# Side-chain chemistry of an antibody Fv against an Actinomycetota anti-sigma factor

This site on an anti-sigma factor from Actinomycetota poses a mixed chemical problem. Strands bearing tryptophan, valine and threonine lie beside loops rich in aspartate and glutamate, so a binder must cover nonpolar surface while compensating charged groups for the water they lose. All structures and binding effects described here are computed, and should be read as plausible estimates rather than measurements.

Target sequence: MISMVGAGSERDARASIELQPQDEAGNWPMQVLVRGLEPSRDRDDFYELWLTRDGRTIASCGRFIVAGGLTTVQLSVPYGLRRYDGWVVTRAGSDEILLTTS

Starting Fv: VH: EVQLQESGTELVKPGASVKISCKASGYTFTYYGMHWVKQRPEQGLEWIGYIFTFFGKIKYNEKFKVKATLTADQSSSTAYMQLNSLTSEDSAVYFCKRRITTRNGTSYWGQGTTLTVSS VL: DIELTQSPSSLSASLGGKVTITCKASQDISYLSGWYQHKPGKGPRLLIHYNDKLQPGIPSRFRGSGSGRDYSFSISNLEGGDIATYYCLQEYYSSTFGGGTKLEIK

Predicted structure:
């Protein structure tokens, strides 16, 4: 399980990522639980999970909508996860990182 | 501790260009956009734009899209604003800043760079 | 882009009085990022953040309120030191300042 803590404007937000076993096609399914993020206003106001290395974005893990309360998201990525050292969550149009791995 | 250190006061001639720097420390530079603000007594505060290096994103206030060019050097954690074709209208104090954090209200501003454009 | 229409553009009030300044956004925003005080020869000073949260050291006679598109800022028990121009700020997406309100005390 990977834990994420709030940064920037959403310091009380939290998320967890539970990686599931790699599937037959080489994808890494994962369940992401998020709380404390501001609810999305519409489909264009999405959040996105990213893999990072040395503070730089490397690859997207997918987008999701926050409805309030606890948000559960199922994502899947085809990447080798050993090349990355962190995870972040961003919001569409934002100029700051909202969640990061500690 | 977060700090934003701007370049010093500039006195320049009309028609020239100037490049103002803002060196950031105490945080991960790529994770937060760097904003620029123009302050004049009669015209108040005007937002110029930001650069957000995590995505390589630059956004400008339309009023400044031709006047200003925002760049950054991630290796030195320094943001830059170049102002072109200077006129007396460009004489102002220029600040770099980060956005106000919503929950704890933390606000980070550079000390300001005074630009004087005179013949 | 979001516009902030600040009213009034100037006002005059008496020592010990109360003034109210409004800031109207062109569309719904989740919160107003701040209210700034600006005096000649000084940099902008943040007074209030996140609608109504006072900055450290700012007296409770400064107050903010509002939601959606409509936000207000008031100063009670006016003092000579309150002579300034006041600005609202939103940073929900990009950044926008209101047009400012000059406060004079007579």

Numbering is sequential along each chain. H: and L: mark the antibody's heavy and light chains, and unprefixed residues belong to the target. Each candidate is compared with the parent sequence, the best design up to that point.

Initially, H:Phe54 and H:Phe55 of CDR-H2 cover the strands, while H:Phe52 lies against Ser94, Asp95 and Glu96. In CDR-H1, H:Tyr31 and H:Gly33 make backbone hydrogen bonds with Ile97 and Asp95, respectively. H:Arg103 of CDR-H3 forms a salt bridge with Glu10.

## 1. Candidate H:F54W, H:T102S

With H:F54W and H:T102S, predicted affinity decreases sharply. H:Phe54 sits among Thr52, Thr57, Val88, Thr90 and Ile97, whereas H:Thr102 only grazes Ser9. The larger indole may not fit, but the candidate yields no reliable structure to confirm this.

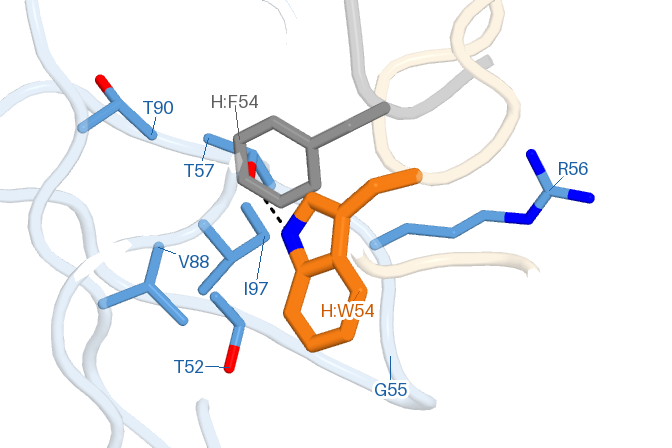
H:F54W near Thr52, Thr57, Val88 and Ile97, with the old side chain gray, the new one orange and target residues blue. Each close-up shows one of several predicted models, with close polar atoms joined by dashes; the text counts only contacts that most of the models share.

## 2. Candidate H:F52W, H:F54L

H:F52W and H:F54L bring computed binding down. They replace one ring on the Ser94–Glu96 loop and another on the strands. The new contacts are uncertain, and neither mutation can be blamed alone.

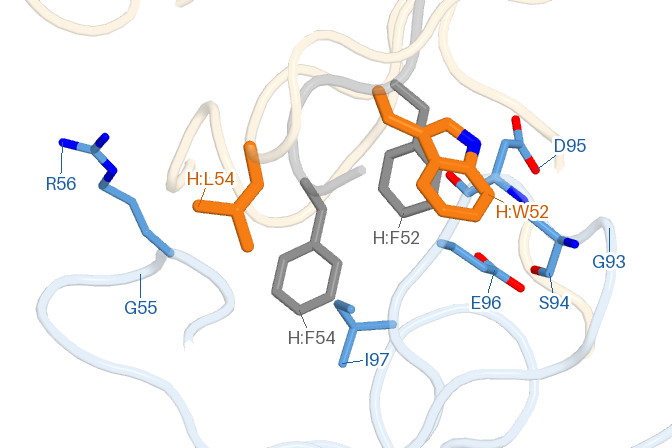
H:F54L and H:F52W laid onto the parent's pose, near Gly55, Arg56 and Gly93–Ile97.

## 3. Candidate H:Y32R, H:Y50R

After H:Y32R and H:Y50R, computed binding goes down steeply. The original tyrosines rest against Gly8, Glu96 and Asp95. The mutant cannot be placed with confidence, but positive charge appears to be a poor substitute here, despite the acidic neighbors.

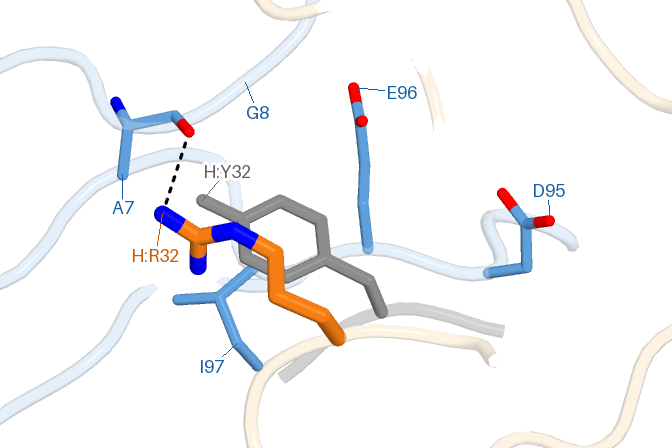
H:Y32R beside Gly8, Asp95 and Glu96.

## 4. Candidate H:F54M, H:F55M

Combining H:F54M and H:F55M increases predicted affinity greatly, and both enter the parent sequence. H:Met54 gives up the ring's contacts with Thr52, Val88 and Thr90, lies along Gly55–Thr57 and Ile97, and gains hydrogen bonds from its backbone to Thr57. H:Met55 retains Trp50 and Thr90 and adds Thr57. Nearby, H:Tyr31 gains a hydrogen bond to Thr100. Flexible, unbranched side chains may let the loop settle close enough for backbone pairing.

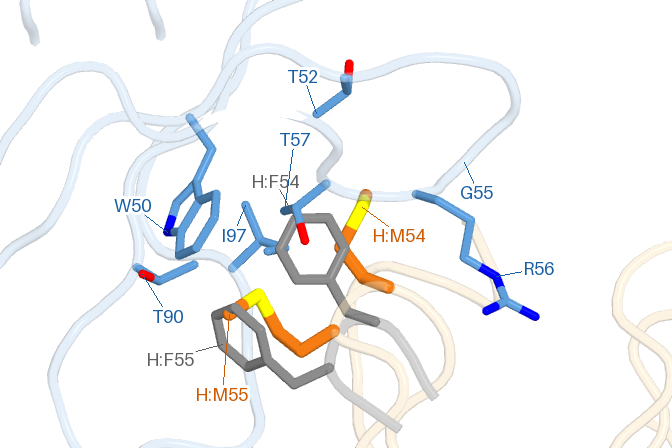
H:F54M and H:F55M with Trp50, Gly55–Thr57, Thr90 and Ile97.

## 5. Candidate H:F52L, L:Y92G

H:F52L with L:Y92G causes a large decrease in predicted affinity. In the parent, H:Phe52 covers Asp95–Ile97 and L:Tyr92 leans on Arg41. Lost aromatic surface is a plausible cause, although the new arrangement is unresolved.

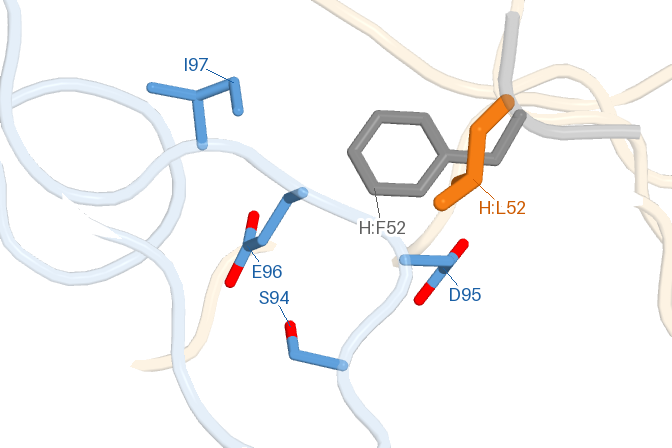
H:F52L laid onto the parent's pose, beside Ser94–Ile97.

## 6. Candidate H:F52Y, L:D28E, L:Y92H

With H:F52Y, L:D28E and L:Y92H, computed binding again goes far down. The first adds a hydroxyl to the ring facing Asp95–Ile97, and the others alter residues near Arg41. No dependable complex emerges to distinguish their effects.

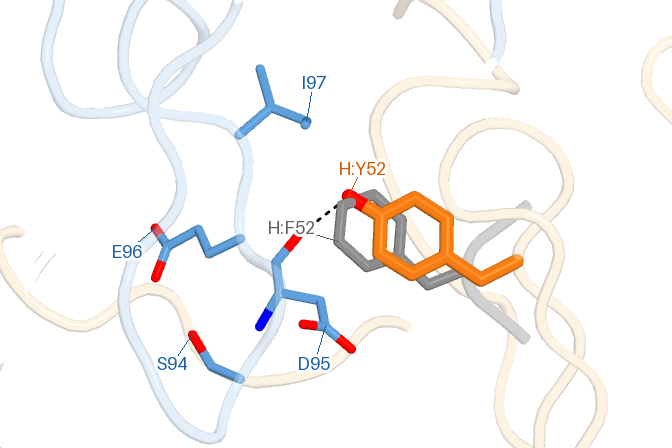
H:F52Y next to Ser94–Ile97.

## 7. Candidate H:G33S, H:F52Y

Pairing H:G33S with H:F52Y decreases predicted affinity severely. The resulting geometry is uncertain, but H:Gly33 approaches Asp95 backbone to backbone and may lack room for a side chain. H:Tyr52, shared with the previous candidate, is also suspect.

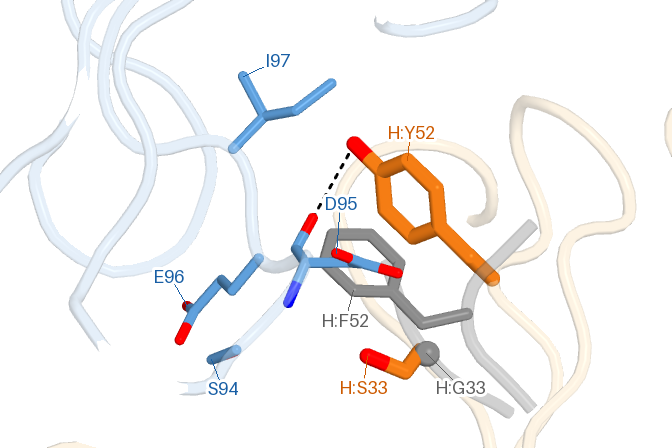
H:F52Y and H:G33S alongside Ser94–Ile97.

## 8. Candidate H:T30I, H:Y31F, L:Y92K

H:T30I, H:Y31F and L:Y92K leave computed binding about level and are not retained. H:Ile30 still touches Gly55. H:Phe31 loses the hydrogen bond to Thr100, keeps its backbone bond with Ile97 and adds contact with Ala7. L:Lys92 trades packing against Arg41 for a like charge near it. These changes may be minor or may cancel.

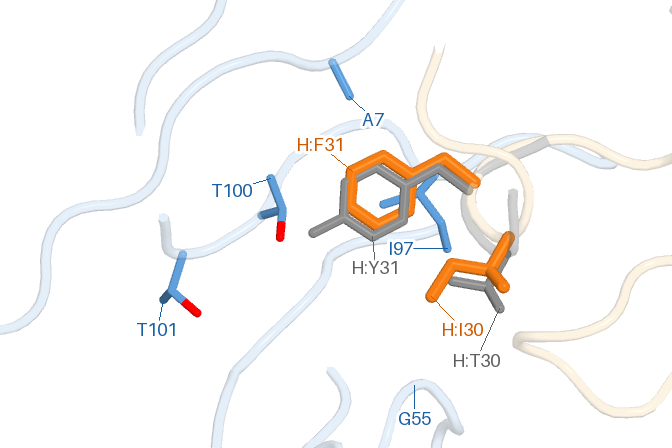
H:Y31F and H:T30I with Ala7, Gly55, Ile97 and Thr100.

## 9. Candidate H:F52W, H:T53V, L:S30R

With H:F52W, H:T53V and L:S30R, computed binding goes up, and all three join the parent sequence. H:Trp52 keeps Asp95–Ile97 and extends to Thr90 and Ser94, while H:Val53 adds packing against Arg56. L:Arg30 exchanges serine's hydrogen bond to Arg41 for salt bridges with Asp42 and Asp44. Together, broader coverage and charge pairing appear to outweigh losses that include the H:Arg99–Asp95 salt bridge.

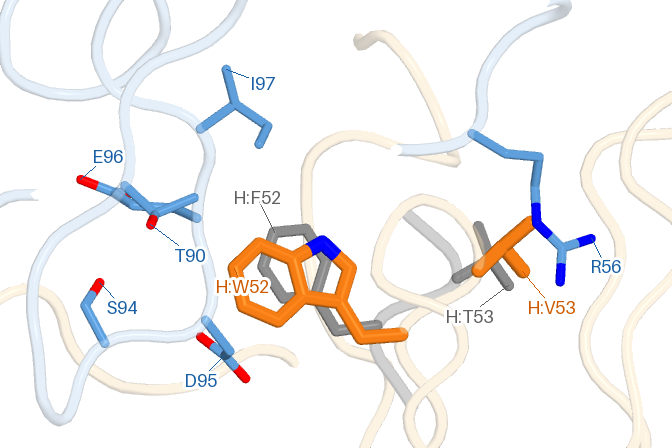
H:F52W and H:T53V near Arg56, Thr90 and Ser94–Ile97.

## 10. Candidate H:M54V, H:T101Y, H:R103Q

H:M54V, H:T101Y and H:R103Q decrease predicted affinity sharply. The antibody shifts, and none of the new residues holds a stable contact. Gone are the H:Met54 backbone bonds to Thr57, the H:Thr101 contact with Ser9 and the H:Arg103 salt bridge with Glu10, which neutral glutamine cannot form.

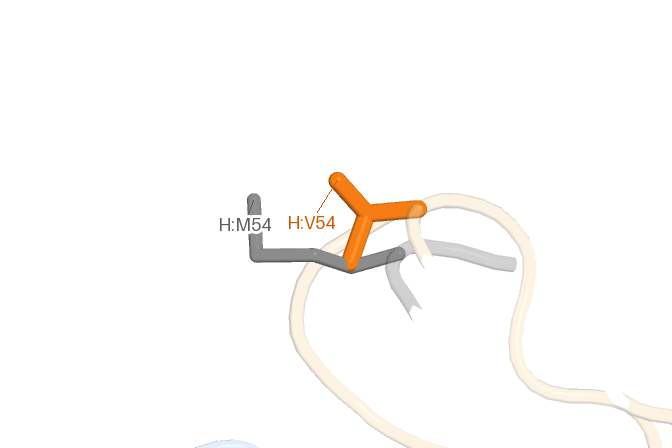
H:M54V with the old binder laid onto the new pose and no target residue close enough to draw.

## 11. Candidate H:Y32I, H:W52P, H:R103D

Introducing H:Y32I, H:W52P and H:R103D sends computed binding far down. In a displaced pose, H:Ile32 loses Gly8 and Glu96, and H:Pro52 merely brushes Arg56 and Asp95 in place of the indole's broad contact. H:Asp103 pairs with Arg11 instead of Glu10 but approaches the like-charged Glu96. H:Gly33 and H:His35 also lose their hydrogen bonds to Asp95.

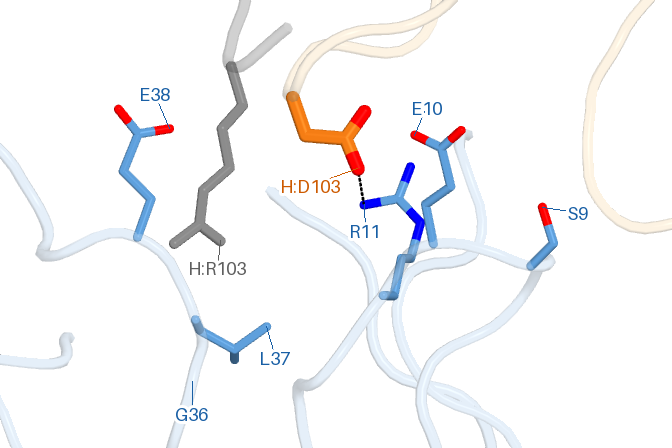
H:R103D with Ser9–Arg11 and Gly36–Glu38.

## 12. Candidate H:G33L, H:T102E, H:R103K

For H:G33L, H:T102E and H:R103K, predicted affinity decreases greatly. Without a trustworthy structure, explanations are tentative. Leucine may crowd Asp95, glutamate may repel Glu38, and lysine may not reproduce arginine's bonds to both Glu10 and the Gly36 backbone.

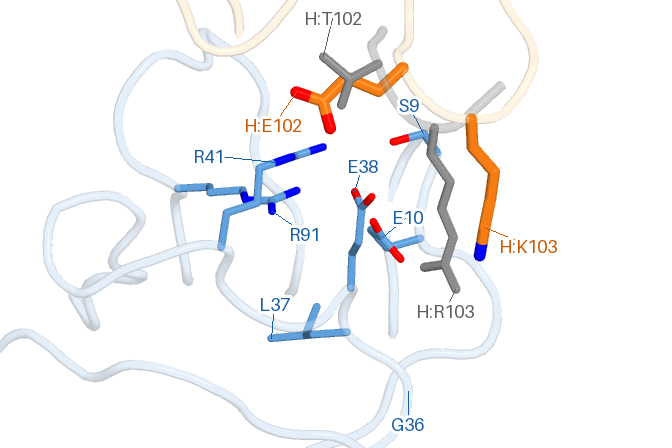
H:R103K and H:T102E laid onto the parent's pose, near Glu10, Gly36, Glu38 and Arg91.

## 13. Candidate H:T101S, L:S33N

H:T101S and L:S33N leave predicted affinity essentially unchanged, so the parent sequence stands. Removing threonine's methyl group loosens contact with Ser9, apparently at little cost. Neither L:Ser33 nor L:Asn33 consistently reaches the target.

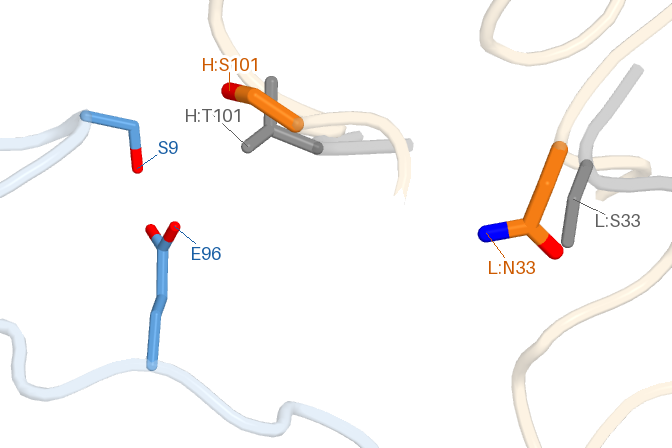
H:T101S and L:S33N, shown with Ser9 and Glu96.

## 14. Candidate H:Y31L, L:Y50T

After H:Y31L and L:Y50T, computed binding goes down. H:Leu31 keeps its hold on Ile97 but loses Ala7 and Thr100. L:Thr50 loses tyrosine's packing and hydrogen bond with Arg41, and the L:Arg30–Asp42 salt bridge disappears. Both replacements seem to lack the reach of a ring.

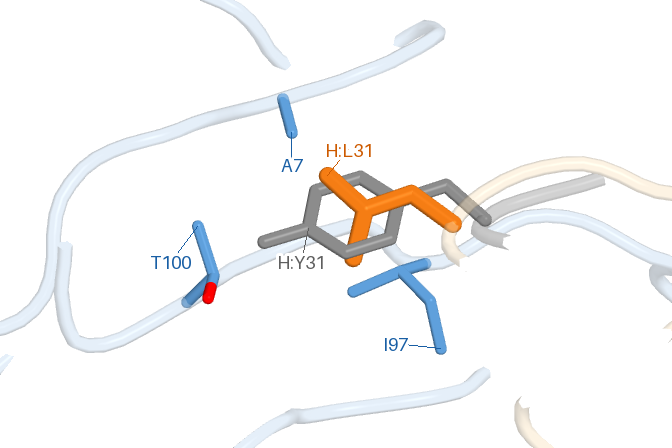
H:Y31L among Ala7, Ile97 and Thr100.

## 15. Candidate H:Y32V, H:T101S

H:Y32V with H:T101S increases predicted affinity, giving a new parent sequence. H:Val32 stays against Glu96 but loses the hydrogen bond to the Gly8 backbone, and H:Ser101 only skims Ser9. The neutral result of candidate 13 hints that valine matters more, though it is never tested alone. The contacts do not explain the gain.

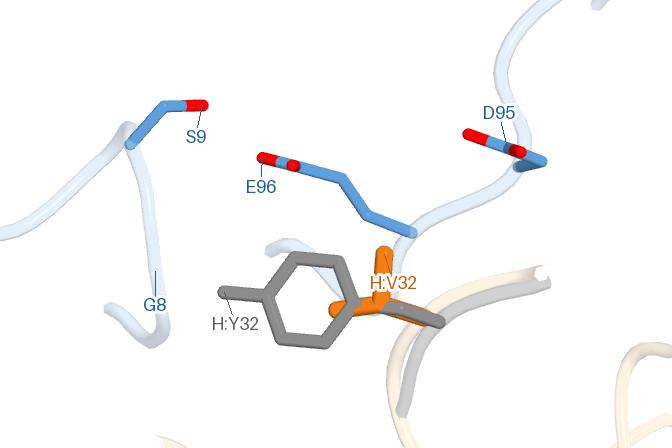
H:Y32V near Gly8, Ser9, Asp95 and Glu96.

## 16. Candidate H:G33L, H:M54I

With H:G33L and H:M54I, computed binding goes down steeply. Both parent residues make backbone hydrogen bonds, to Asp95 and Thr57 respectively. Added bulk at the first and branching near the backbone at the second could obstruct these bonds, but the modelled complex is too uncertain to tell.

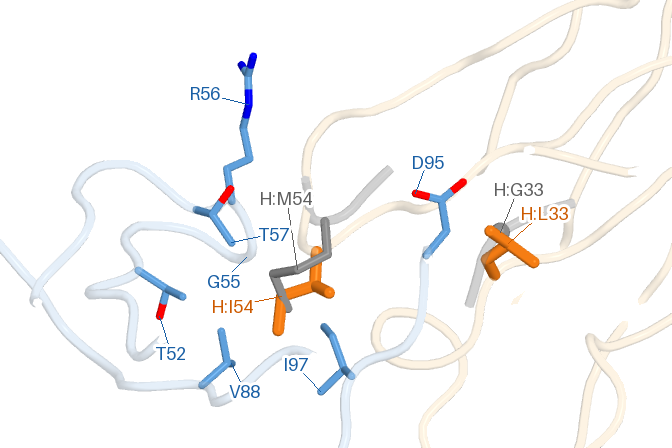
H:M54I and H:G33L with Thr52, Thr57, Asp95 and Ile97.

## 17. Candidate H:V53T, H:M54F, H:M55F

H:V53T, H:M54F and H:M55F restore three starting residues, and predicted affinity decreases. H:Thr53 largely releases Arg56, while H:Phe55 touches the same residues as methionine. H:Phe54 packs against more of the target than H:Met54 does, yet loses the backbone bonds to Thr57. As in candidate 4, those bonds appear more valuable than extra ring contact.

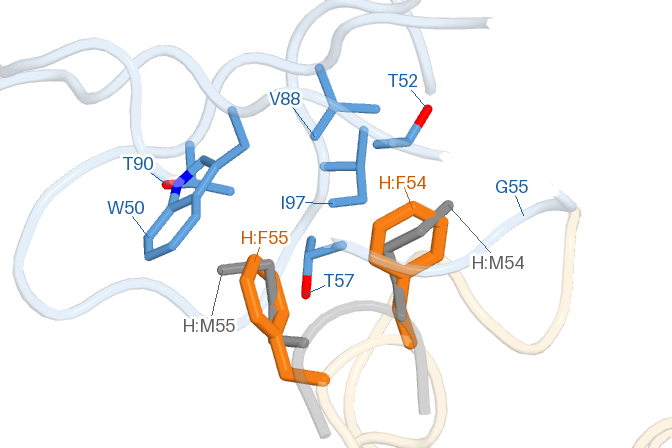
H:M54F and H:M55F against Trp50, Thr52, Thr57, Val88 and Thr90.

## What the target wants from a binder

Candidate 15 is the best design overall, with predicted affinity far above that of the starting Fv and a confidently modelled interface. It carries H:Y32V, H:F52W, H:T53V, H:F54M, H:F55M, H:T101S and L:S30R.

Final Fv: VH: EVQLQESGTELVKPGASVKISCKASGYTFTYVGMHWVKQRPEQGLEWIGYIWVMMGKIKYNEKFKVKATLTADQSSSTAYMQLNSLTSEDSAVYFCKRRISTRNGTSYWGQGTTLTVSS VL: DIELTQSPSSLSASLGGKVTITCKASQDIRYLSGWYQHKPGKGPRLLIHYNDKLQPGIPSRFRGSGSGRDYSFSISNLEGGDIATYYCLQEYYSSTFGGGTKLEIK

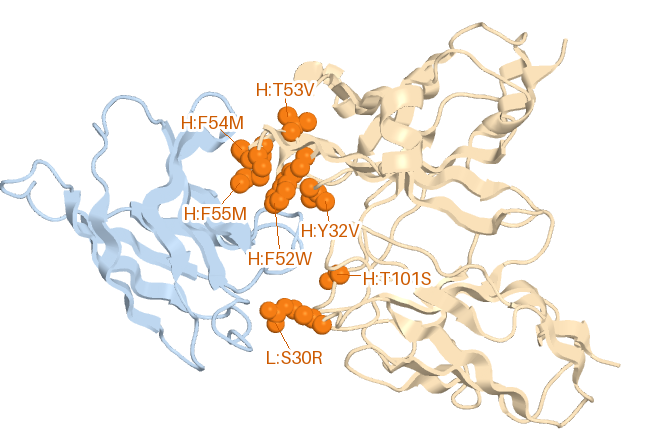
The final complex, with the target pale blue, the binder pale orange and side chains that differ from the start as orange spheres.

Because every candidate combines mutations, preferences at single positions are inferences. On the strands, the predictions favor flexible nonpolar side chains: H:Met54, whose backbone pairs with Thr57, and H:Met55 over Trp50 and Thr90. Beside them, they favor the broad ring of H:Trp52 across Ser94–Ile97 and the small nonpolar H:Val53 against Arg56.

In CDR-H1, the preferred pattern is an aromatic residue at H:31 reaching Ile97 and Thr100, a compact valine at H:32 and glycine at H:33, which holds Asp95 together with H:His35. Arginine is favored where it meets specific carboxylates, with H:Arg103 at Glu10 and L:Arg30 at Asp42 and Asp44. H:101 accepts serine or threonine.

The predictions argue against adding a side chain at H:33, placing aromatic or branched residues at H:54, using leucine, tyrosine or proline at H:52, or replacing H:Arg103. They also disfavor installing arginines at H:32 and H:50 simply because acidic residues lie nearby.